The target, a single-stranded DNA-specific exonuclease from Clostridium: MEIIEENVHYLKQLKFHNPFFMDGMQKAIDKVVKAVNNREKIIIYGYSDVDSIYGISILFLLLKYLNADVEYFIPDDMDEEYRISSESLKDYIRYLGADLLITVGCGSNSKKEIILAKQLGMEVIITDYHEIYEDCKQAILINPNKKFCKYPFKYLSAAGIAFKFCEAISMYYKIKGVYKYIDLAMLGTISSKFPIKEENRTIVDVGLEHLAATNNYGIKALIKINRFKEFNEGMAVKLVESVISTKSVVGRIDNARIAVELFTTHDSYRALQIAKYLNKEVLKK

The starting minibinder, 64 residues long: SLLEELIEAYQNVIDAFEDYVEALNIVSNAGNPTTDQRLDLFEAYRFYVLQTQLYEIELAKYLS

Predicted starting complex, target first:
């Protein structure tokens, strides 16, 4: 009985908020559920920064588990204001037959581009953390920094927001396995600029606890090539840096796409091959 | 109807609570609970908390 009380006490101390407190979340889930059930084409759109790579991977893994028709797109060039690329929409994404565009870590200030996407036949959901300068009613914006949003915590990373989005999706489908992805959310969170406090502390602490027993073949490969034996924040940072550094990501967009493949593959040999390749890329400097 | 939605939300809380108690007992009775058992408890607790919050929202709608 004392052990039961200890477990209950631990759980109650965790700061982990209801994803439906993010303004627009229910409407976003309604669109995702419609797209999944109708076999509509979903494109996950995000940039090549480390945090966004983890956010893309989390969302891709859940949607694939749901047997969705999903792909991801990482544009060749970074936009300094983190807008959706008009060229990407016109020259690539529309020819993929996209019905629903979901952004990760970008898109809050993309009114012109969202209008274009709607004209091209796409519904748009934005998941992002950036400061908001524009008002665009043509897309659902999932951003804790949205004016009048009642989400209690404002410093989630792109991976953190993608995880909360996946938590909301999992509530509709009654999927309990979504928390397997908390290790990816932790890796994205520790790679971000945001403070490790409150909800970010919960993501990191729970993610580190489960890291040694991860089901992710990419993470397993990284643990193996780095010979990690203890799992703390410092070791988790080193794990990320062993395959994704500012030098390897800045210079090569293909490495960002390969990093998403690393964290989403179900092939242990492919995961090890990718991990060794990316690690060599980091070590060249 | 609002009543039907409220009843369904209440049943979801009951179901989530039963799953949470089962996971809690498994972890608490294990001499050395596995990582999977700890994760199962975390997710069952999380699901229960969220279903309770959704029920409270439906109750407020029904009473307004």
């Amino acid at each position: 009985m004392e052990i039961i009380e200890e477990n209950v006490h631990y759980l109650k101390q965790l700061k982990f908020h209801n994803p439906f407190f993010m303004d627009g979340m229910q409407k976003a889930i309604d669109k995702v559920v419609k797209a999944v059930n109708n076999r509509e084409k979903i494109i996950i759109y995000g940039y090549s920064d480390v945090d966004s790579i983890y956010g893309i991977s989390i969302l891709f893994l859940l949607l694939k588990y749901l047997n969705a028709d999903v792909e991801y797109f990482i544009p060749d060039d970074m936009d300094e204001e983190y807008r959706i690329s008009s060229e990407s929409l016109k020259d690539y994404i529309r020819y993929l037959g996209a019905d629903l565009l979901i952004t990760v870590g970008c898109g809050s200030n993309s009114k012109k581009e969202i209008i274009l996407a709607k004209q091209l036949g796409m519904e748009v959901i934005i998941t992002d953390y950036h400061e908001i300068y524009e008002d665009c009613k043509q897309a659902i914006l999932i951003n804790p920094n949205k004016k009048f949003c009642k989400y209690p915590f404002k410093y989630l990373s792109a991976a953190g927001i993608a995880f909360k989005f996946c938590e909301a999706i999992s509530m509709y489908y009654k999927i309990k396995g979504v928390y397997k992805y908390i290790d990816l959310a932790m890796l994205g969170t520790i790679s971000s600029k945001f403070p490790i406090k409150e909800e970010n502390r919960t993501i990191v602490d729970v993610g580190l606890e489960h890291l040694a027993a991860t089901n992710n073949y990419g993470i397993k490969a990284l643990i193996k090539i780095n010979r990690f034996k203890e799992f703390n924040e410092g070791m988790a940072v080193k794990l990320v840096e062993s395959v994704i550094s500012t030098k390897s990501v800045v210079g090569r967009i293909d490495n960002a796409r390969i990093a998403v493949e690393l964290f989403t593959t179900h092939d242990s040999y492919r995961a090890l091959q990718i991990a060794k390749y990316l690690n060599k890329e980091v070590l060249k400097k | 109807s609002l009543l039907e939605e409220l009843i369904e939300a209440y049943q979801n809380v009951i179901d989530a609570f039963e799953d949470y108690v089962e996971a809690l007992n498994i972890v608490s009775n294990a001499g050395n609970p596995t990582t999977d058992q700890r994760l199962d408890l975390f997710e069952a607790y999380r699901f229960y908390v969220l279903q309770t919050q959704l029920y409270e929202i439906e109750l407020a709608k029904y009473l307004s």

The site is mostly helical, with a nonpolar patch formed by the target's L11, L14, F16, Y179 and V206, a loop carrying K176, and a further surface around M171. The binder's second helix makes most of the contacts, while its first helix reaches the target's I4, N7 and V8. All structures and binding effects here are computed rather than measured, and may be mistaken.

After F42→L, in the second helix, does the binder hold the target more or less avidly?

Prediction: Much more avidly, it seems. Leucine keeps phenylalanine's contacts with the target's L14, F16, Y179 and V206 and adds L11, while binder E43 gains a hydrogen bond to the backbone of target Y179. An aliphatic side chain probably fits this patch better than a rigid ring. This variant becomes the working design.

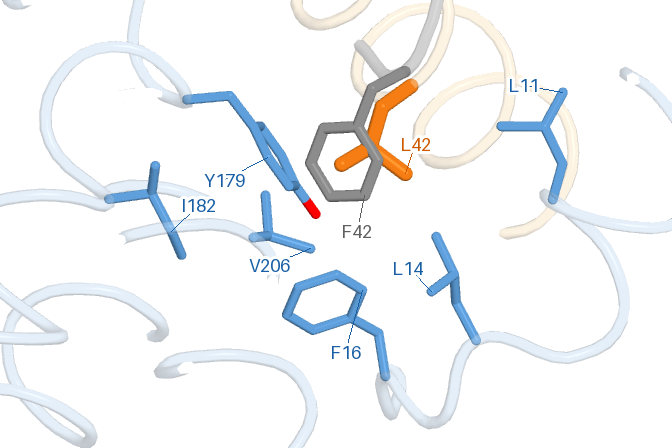
F42→L, with the old side chain in gray, the new one in orange, and target residues including L11, L14 and Y179 in blue. Only one of the repeated predictions is pictured each time, with dashes for its possible hydrogen bonds; the text follows the consensus of the predictions, so the two can differ.

How would you describe the impact of L42→Y on binding?

Prediction: Strongly negative, most likely. Leucine nestles in the nonpolar patch, but with tyrosine no reliable bound arrangement emerges. Restoring a ring, now with a polar hydroxyl, may crowd the site. L42 stays.

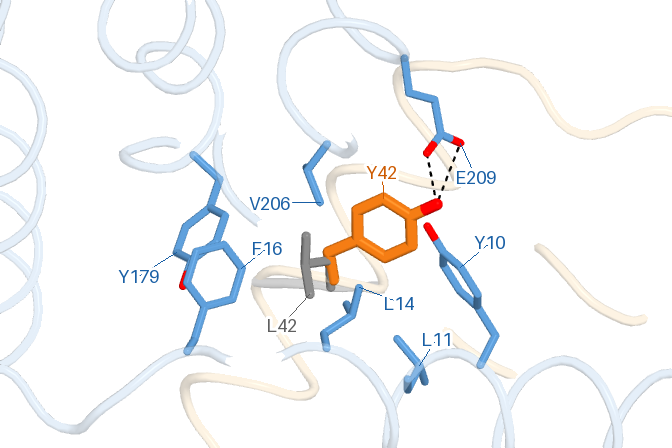
L42→Y among the target's L14, F16, Y179 and V206.

What is the net effect on binding when the working design takes L42→I?

Prediction: A net gain. Isoleucine still meets the target's L14, Y179 and V206, but trades L11 and F16 for Y10. The two side chains are the same size, so the difference may lie in where they branch. I42 is carried forward.

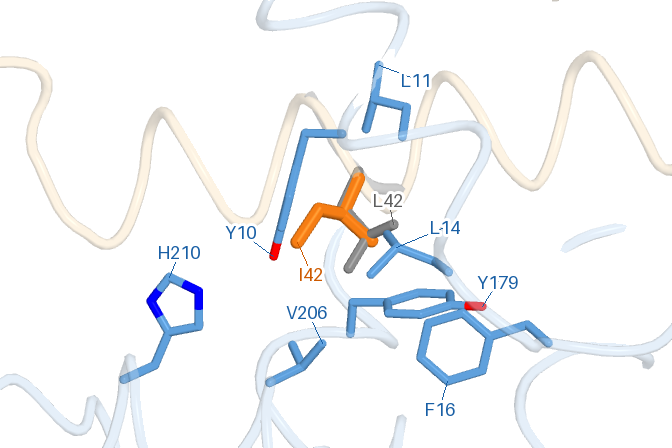
L42→I with the target's Y10, L14, Y179 and V206.

After D36→N, early in the second helix, is binding tighter or looser?

Prediction: Apparently neither. Aspartate only grazes the target's N215, whereas asparagine hydrogen-bonds to it, and binder D19 gains a salt bridge to target K176. These additions bring no clear benefit, perhaps because water competes for such polar groups. D36 stays.

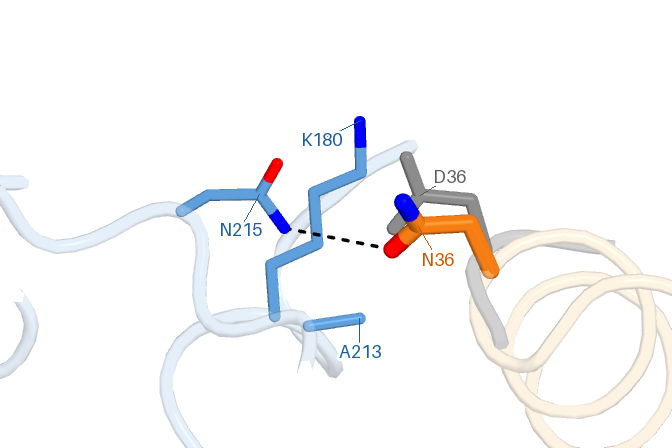
D36→N beside the target's K180, A213 and N215.

What impact does S28→D, in the first helix, have on binding?

Prediction: Negligible, most likely. Aspartate still rests against the target's I4 but lacks serine's hydrogen bond to N7. Binder D19 gains its salt bridge to target K176, while binder L24 loses touch with target V8. These changes may offset one another, and S28 is retained.

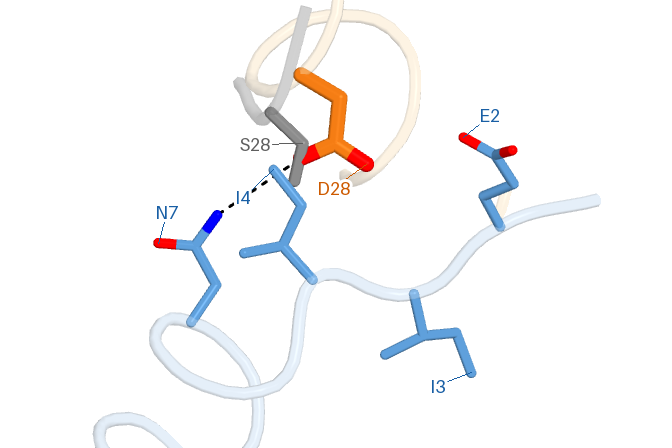
S28→D near the target's I3, I4 and N7.

What is the net effect of giving the working design T35→A?

Prediction: A net gain in binding. Threonine, in the second helix, lies against the target's H210 and A213, which alanine only brushes. Binder D36 now hydrogen-bonds to that histidine, so trimming one side chain may let its neighbor settle into place. A35 joins the working design.

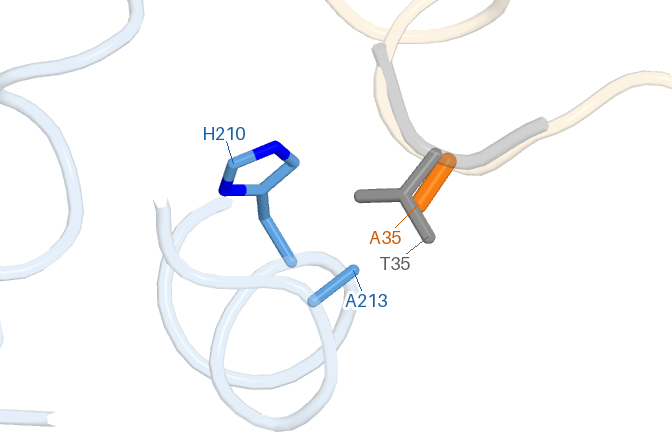
T35→A facing the target's H210 and A213.

After F47→Y, further along the second helix, does the binder bind more or less avidly?

Prediction: Binding looks unchanged. Both rings touch the target's M171, though tyrosine gives up V178, and binder L54 loses target F20. The contacts do not explain why these losses cost so little. F47 remains.

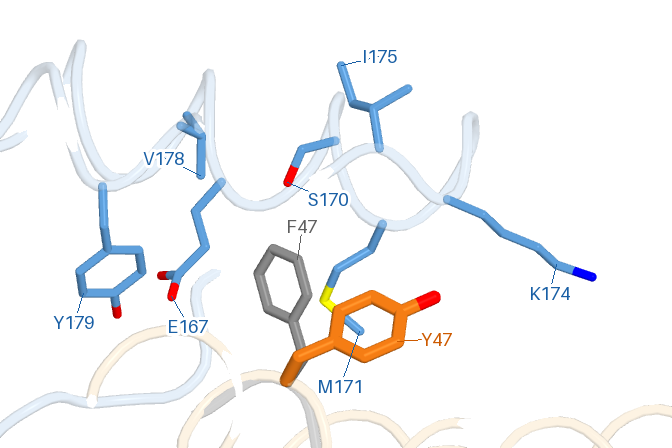
F47→Y with the target's M171, I175 and V178.

How would you describe the impact of R46→E, in the middle of that helix?

Prediction: Very negative, most likely. Arginine lies along the target's F16 and Y179 and hydrogen-bonds to the F16 backbone, whereas the glutamate variant cannot be placed with confidence. Glutamate is shorter, cannot donate that bond, and may be repelled by the target's nearby E167. R46 is kept.

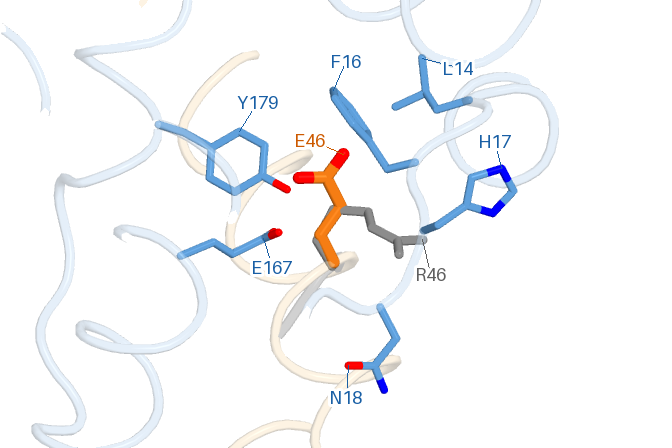
R46→E laid onto the earlier design's pose, with the target's F16, E167 and Y179.

What is the net effect on binding of L41→K, also in the second helix?

Prediction: A large net loss. Leucine makes a nonpolar contact with the target's L11. The variant sits on the target differently, its lysine forming a salt bridge with target D254. A charge probably suits the original spot poorly, and the new ion pair does not appear to compensate. L41 stays.

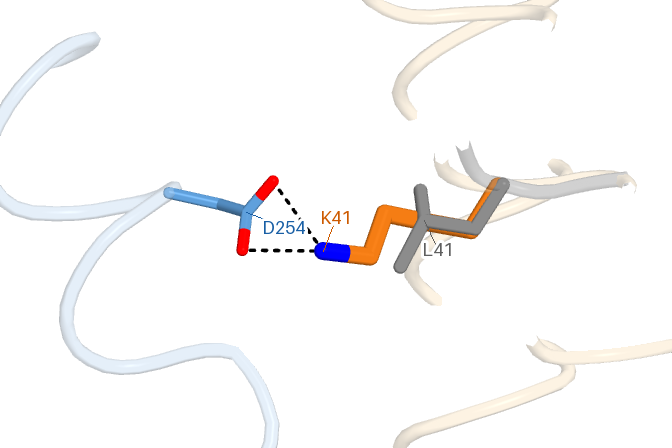
L41→K near the target's D254, with the old binder laid onto the new pose.

After E43→L, is the target held more or less avidly?

Prediction: Far less avidly, it seems. Glutamate reaches from the second helix to hydrogen-bond with the backbone of the target's G177, V178 and Y179. Leucine still touches target K176 and Y179 but cannot form those bonds, a likely reason for the drop. Elsewhere, binder D36, F47 and L50 lose contacts, while binder R46 gains a salt bridge to target E167 and a bond to the H17 backbone but approaches the like-charged K164. E43 is retained.

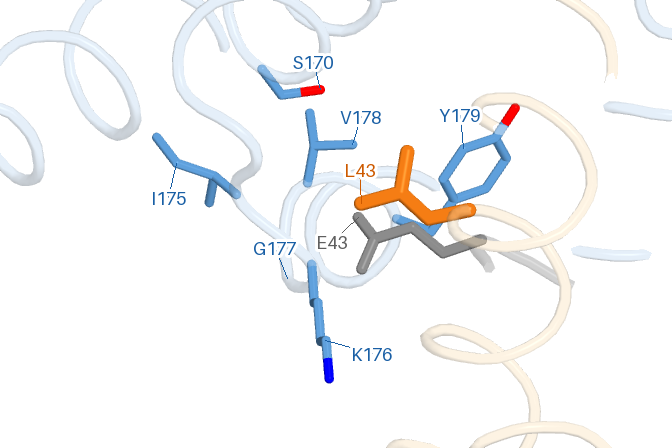
E43→L against the target's K176, G177, V178 and Y179.

What impact would you expect from D36→K?

Prediction: A strongly negative one. Aspartate hydrogen-bonds to the target's H210 in the working design, and the lysine variant yields no dependable pose. A long, positive side chain may be unwelcome so near the target's K180. D36 remains.

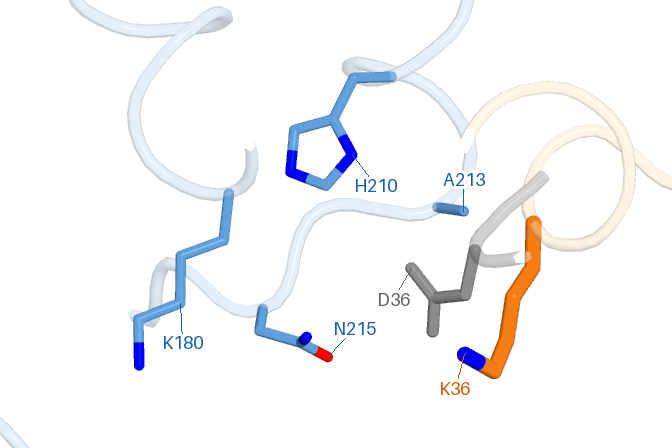
D36→K with the target's K180, H210 and N215.

What is the net effect when Q51→F is made late in the second helix?

Prediction: A net gain in binding. Glutamine and phenylalanine both touch the target's M171, so no new partner accounts for it. A nonpolar ring plausibly complements methionine better than a polar amide does. F51 is carried forward.

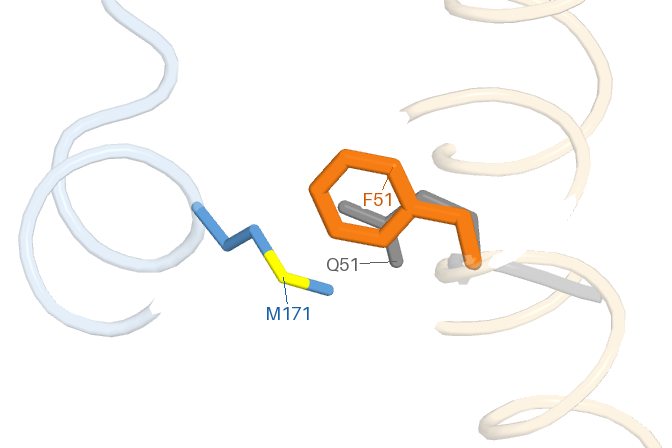
Q51→F beside the target's M171.

After I42→L, with A35 and F51 now present, is binding stronger or weaker?

Prediction: Apparently neither. Leucine exchanges the target's Y10 for L11 and keeps L14, Y179 and V206. Binder Y20, D36 and L39 lose their respective contacts with target L11, H210 and I182. Isoleucine's advantage in the earlier round may therefore depend on the surrounding sequence. I42 stays.

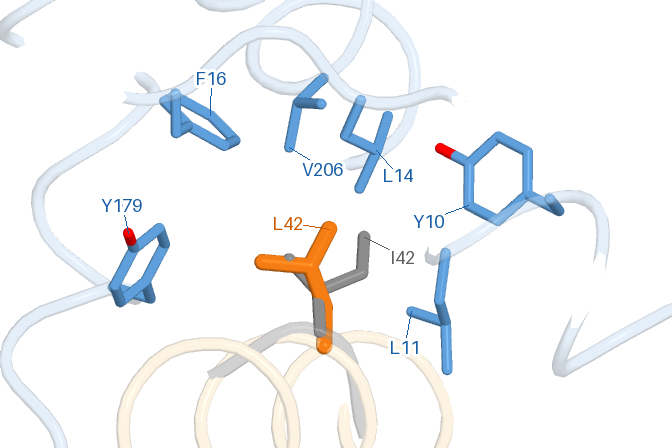
I42→L among the target's Y10, L11, L14 and Y179.

How would you describe the impact of D36→N on this updated working design?

Prediction: Negligible, most likely. A hydrogen bond to the target's H210 gives way to one with N215. Together with the lysine round, this suggests that the position suits a short polar side chain, with negative charge optional. D36 is kept.

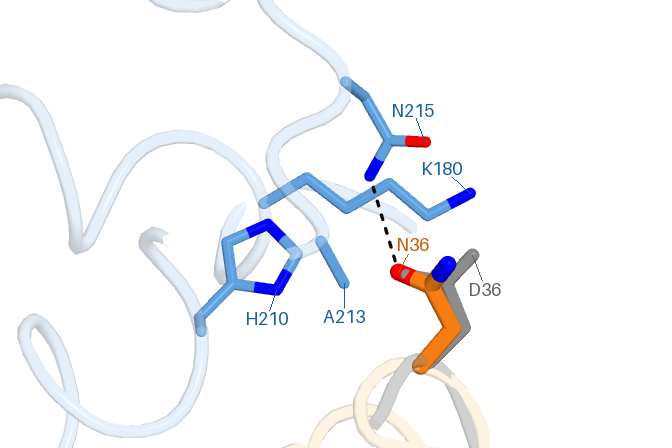
D36→N near the target's H210, A213 and N215.

What is the net effect on binding of E43→R?

Prediction: A large net loss. Glutamate bonds to the target backbone from G177 to Y179, but with arginine no convincing complex emerges. Like leucine, arginine has no side-chain acceptor for backbone NH groups, and it may also be repelled by the target's K176. E43 stays.

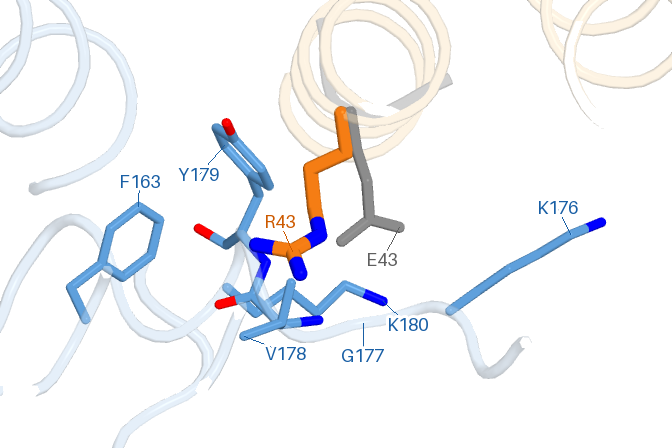
E43→R laid onto the earlier design's pose, with the target's K176, G177, V178 and Y179.

The best design overall carries the mutations T35→A, F42→I and Q51→F, and is predicted to bind far better than the start: SLLEELIEAYQNVIDAFEDYVEALNIVSNAGNPTADQRLDLIEAYRFYVLFTQLYEIELAKYLS

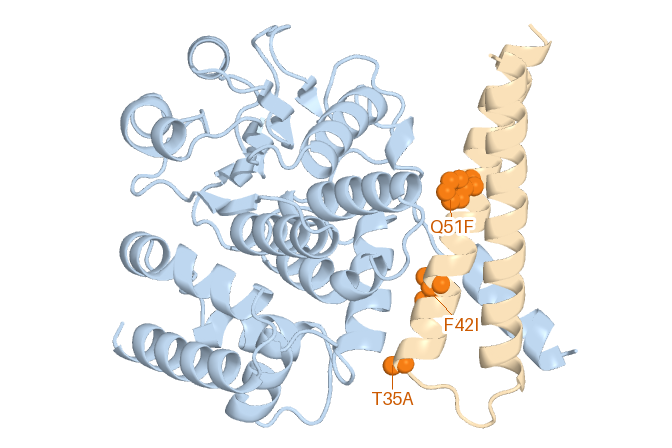
The final complex, with the target pale blue, the binder pale orange, and side chains that differ from the start as orange spheres.

For this target, the predictions favor a helix that combines nonpolar contacts with hydrogen bonds to the target's backbone. On the binder, that means isoleucine or leucine at 42 for the patch around target L14, Y179 and V206, leucine at 41 against target L11, and phenylalanine at 51 against target M171. Binder E43 and R46 supply the backbone bonds, while a small residue at 35 and a short polar one at 36 suit the edge near target H210. Binder positions 28 and 47 tolerate the mutations tried. The predictions disfavor aromatic rings at 42, lysine at 36 or 41, charge reversal at 46, and a side chain at 43 that cannot accept hydrogen bonds.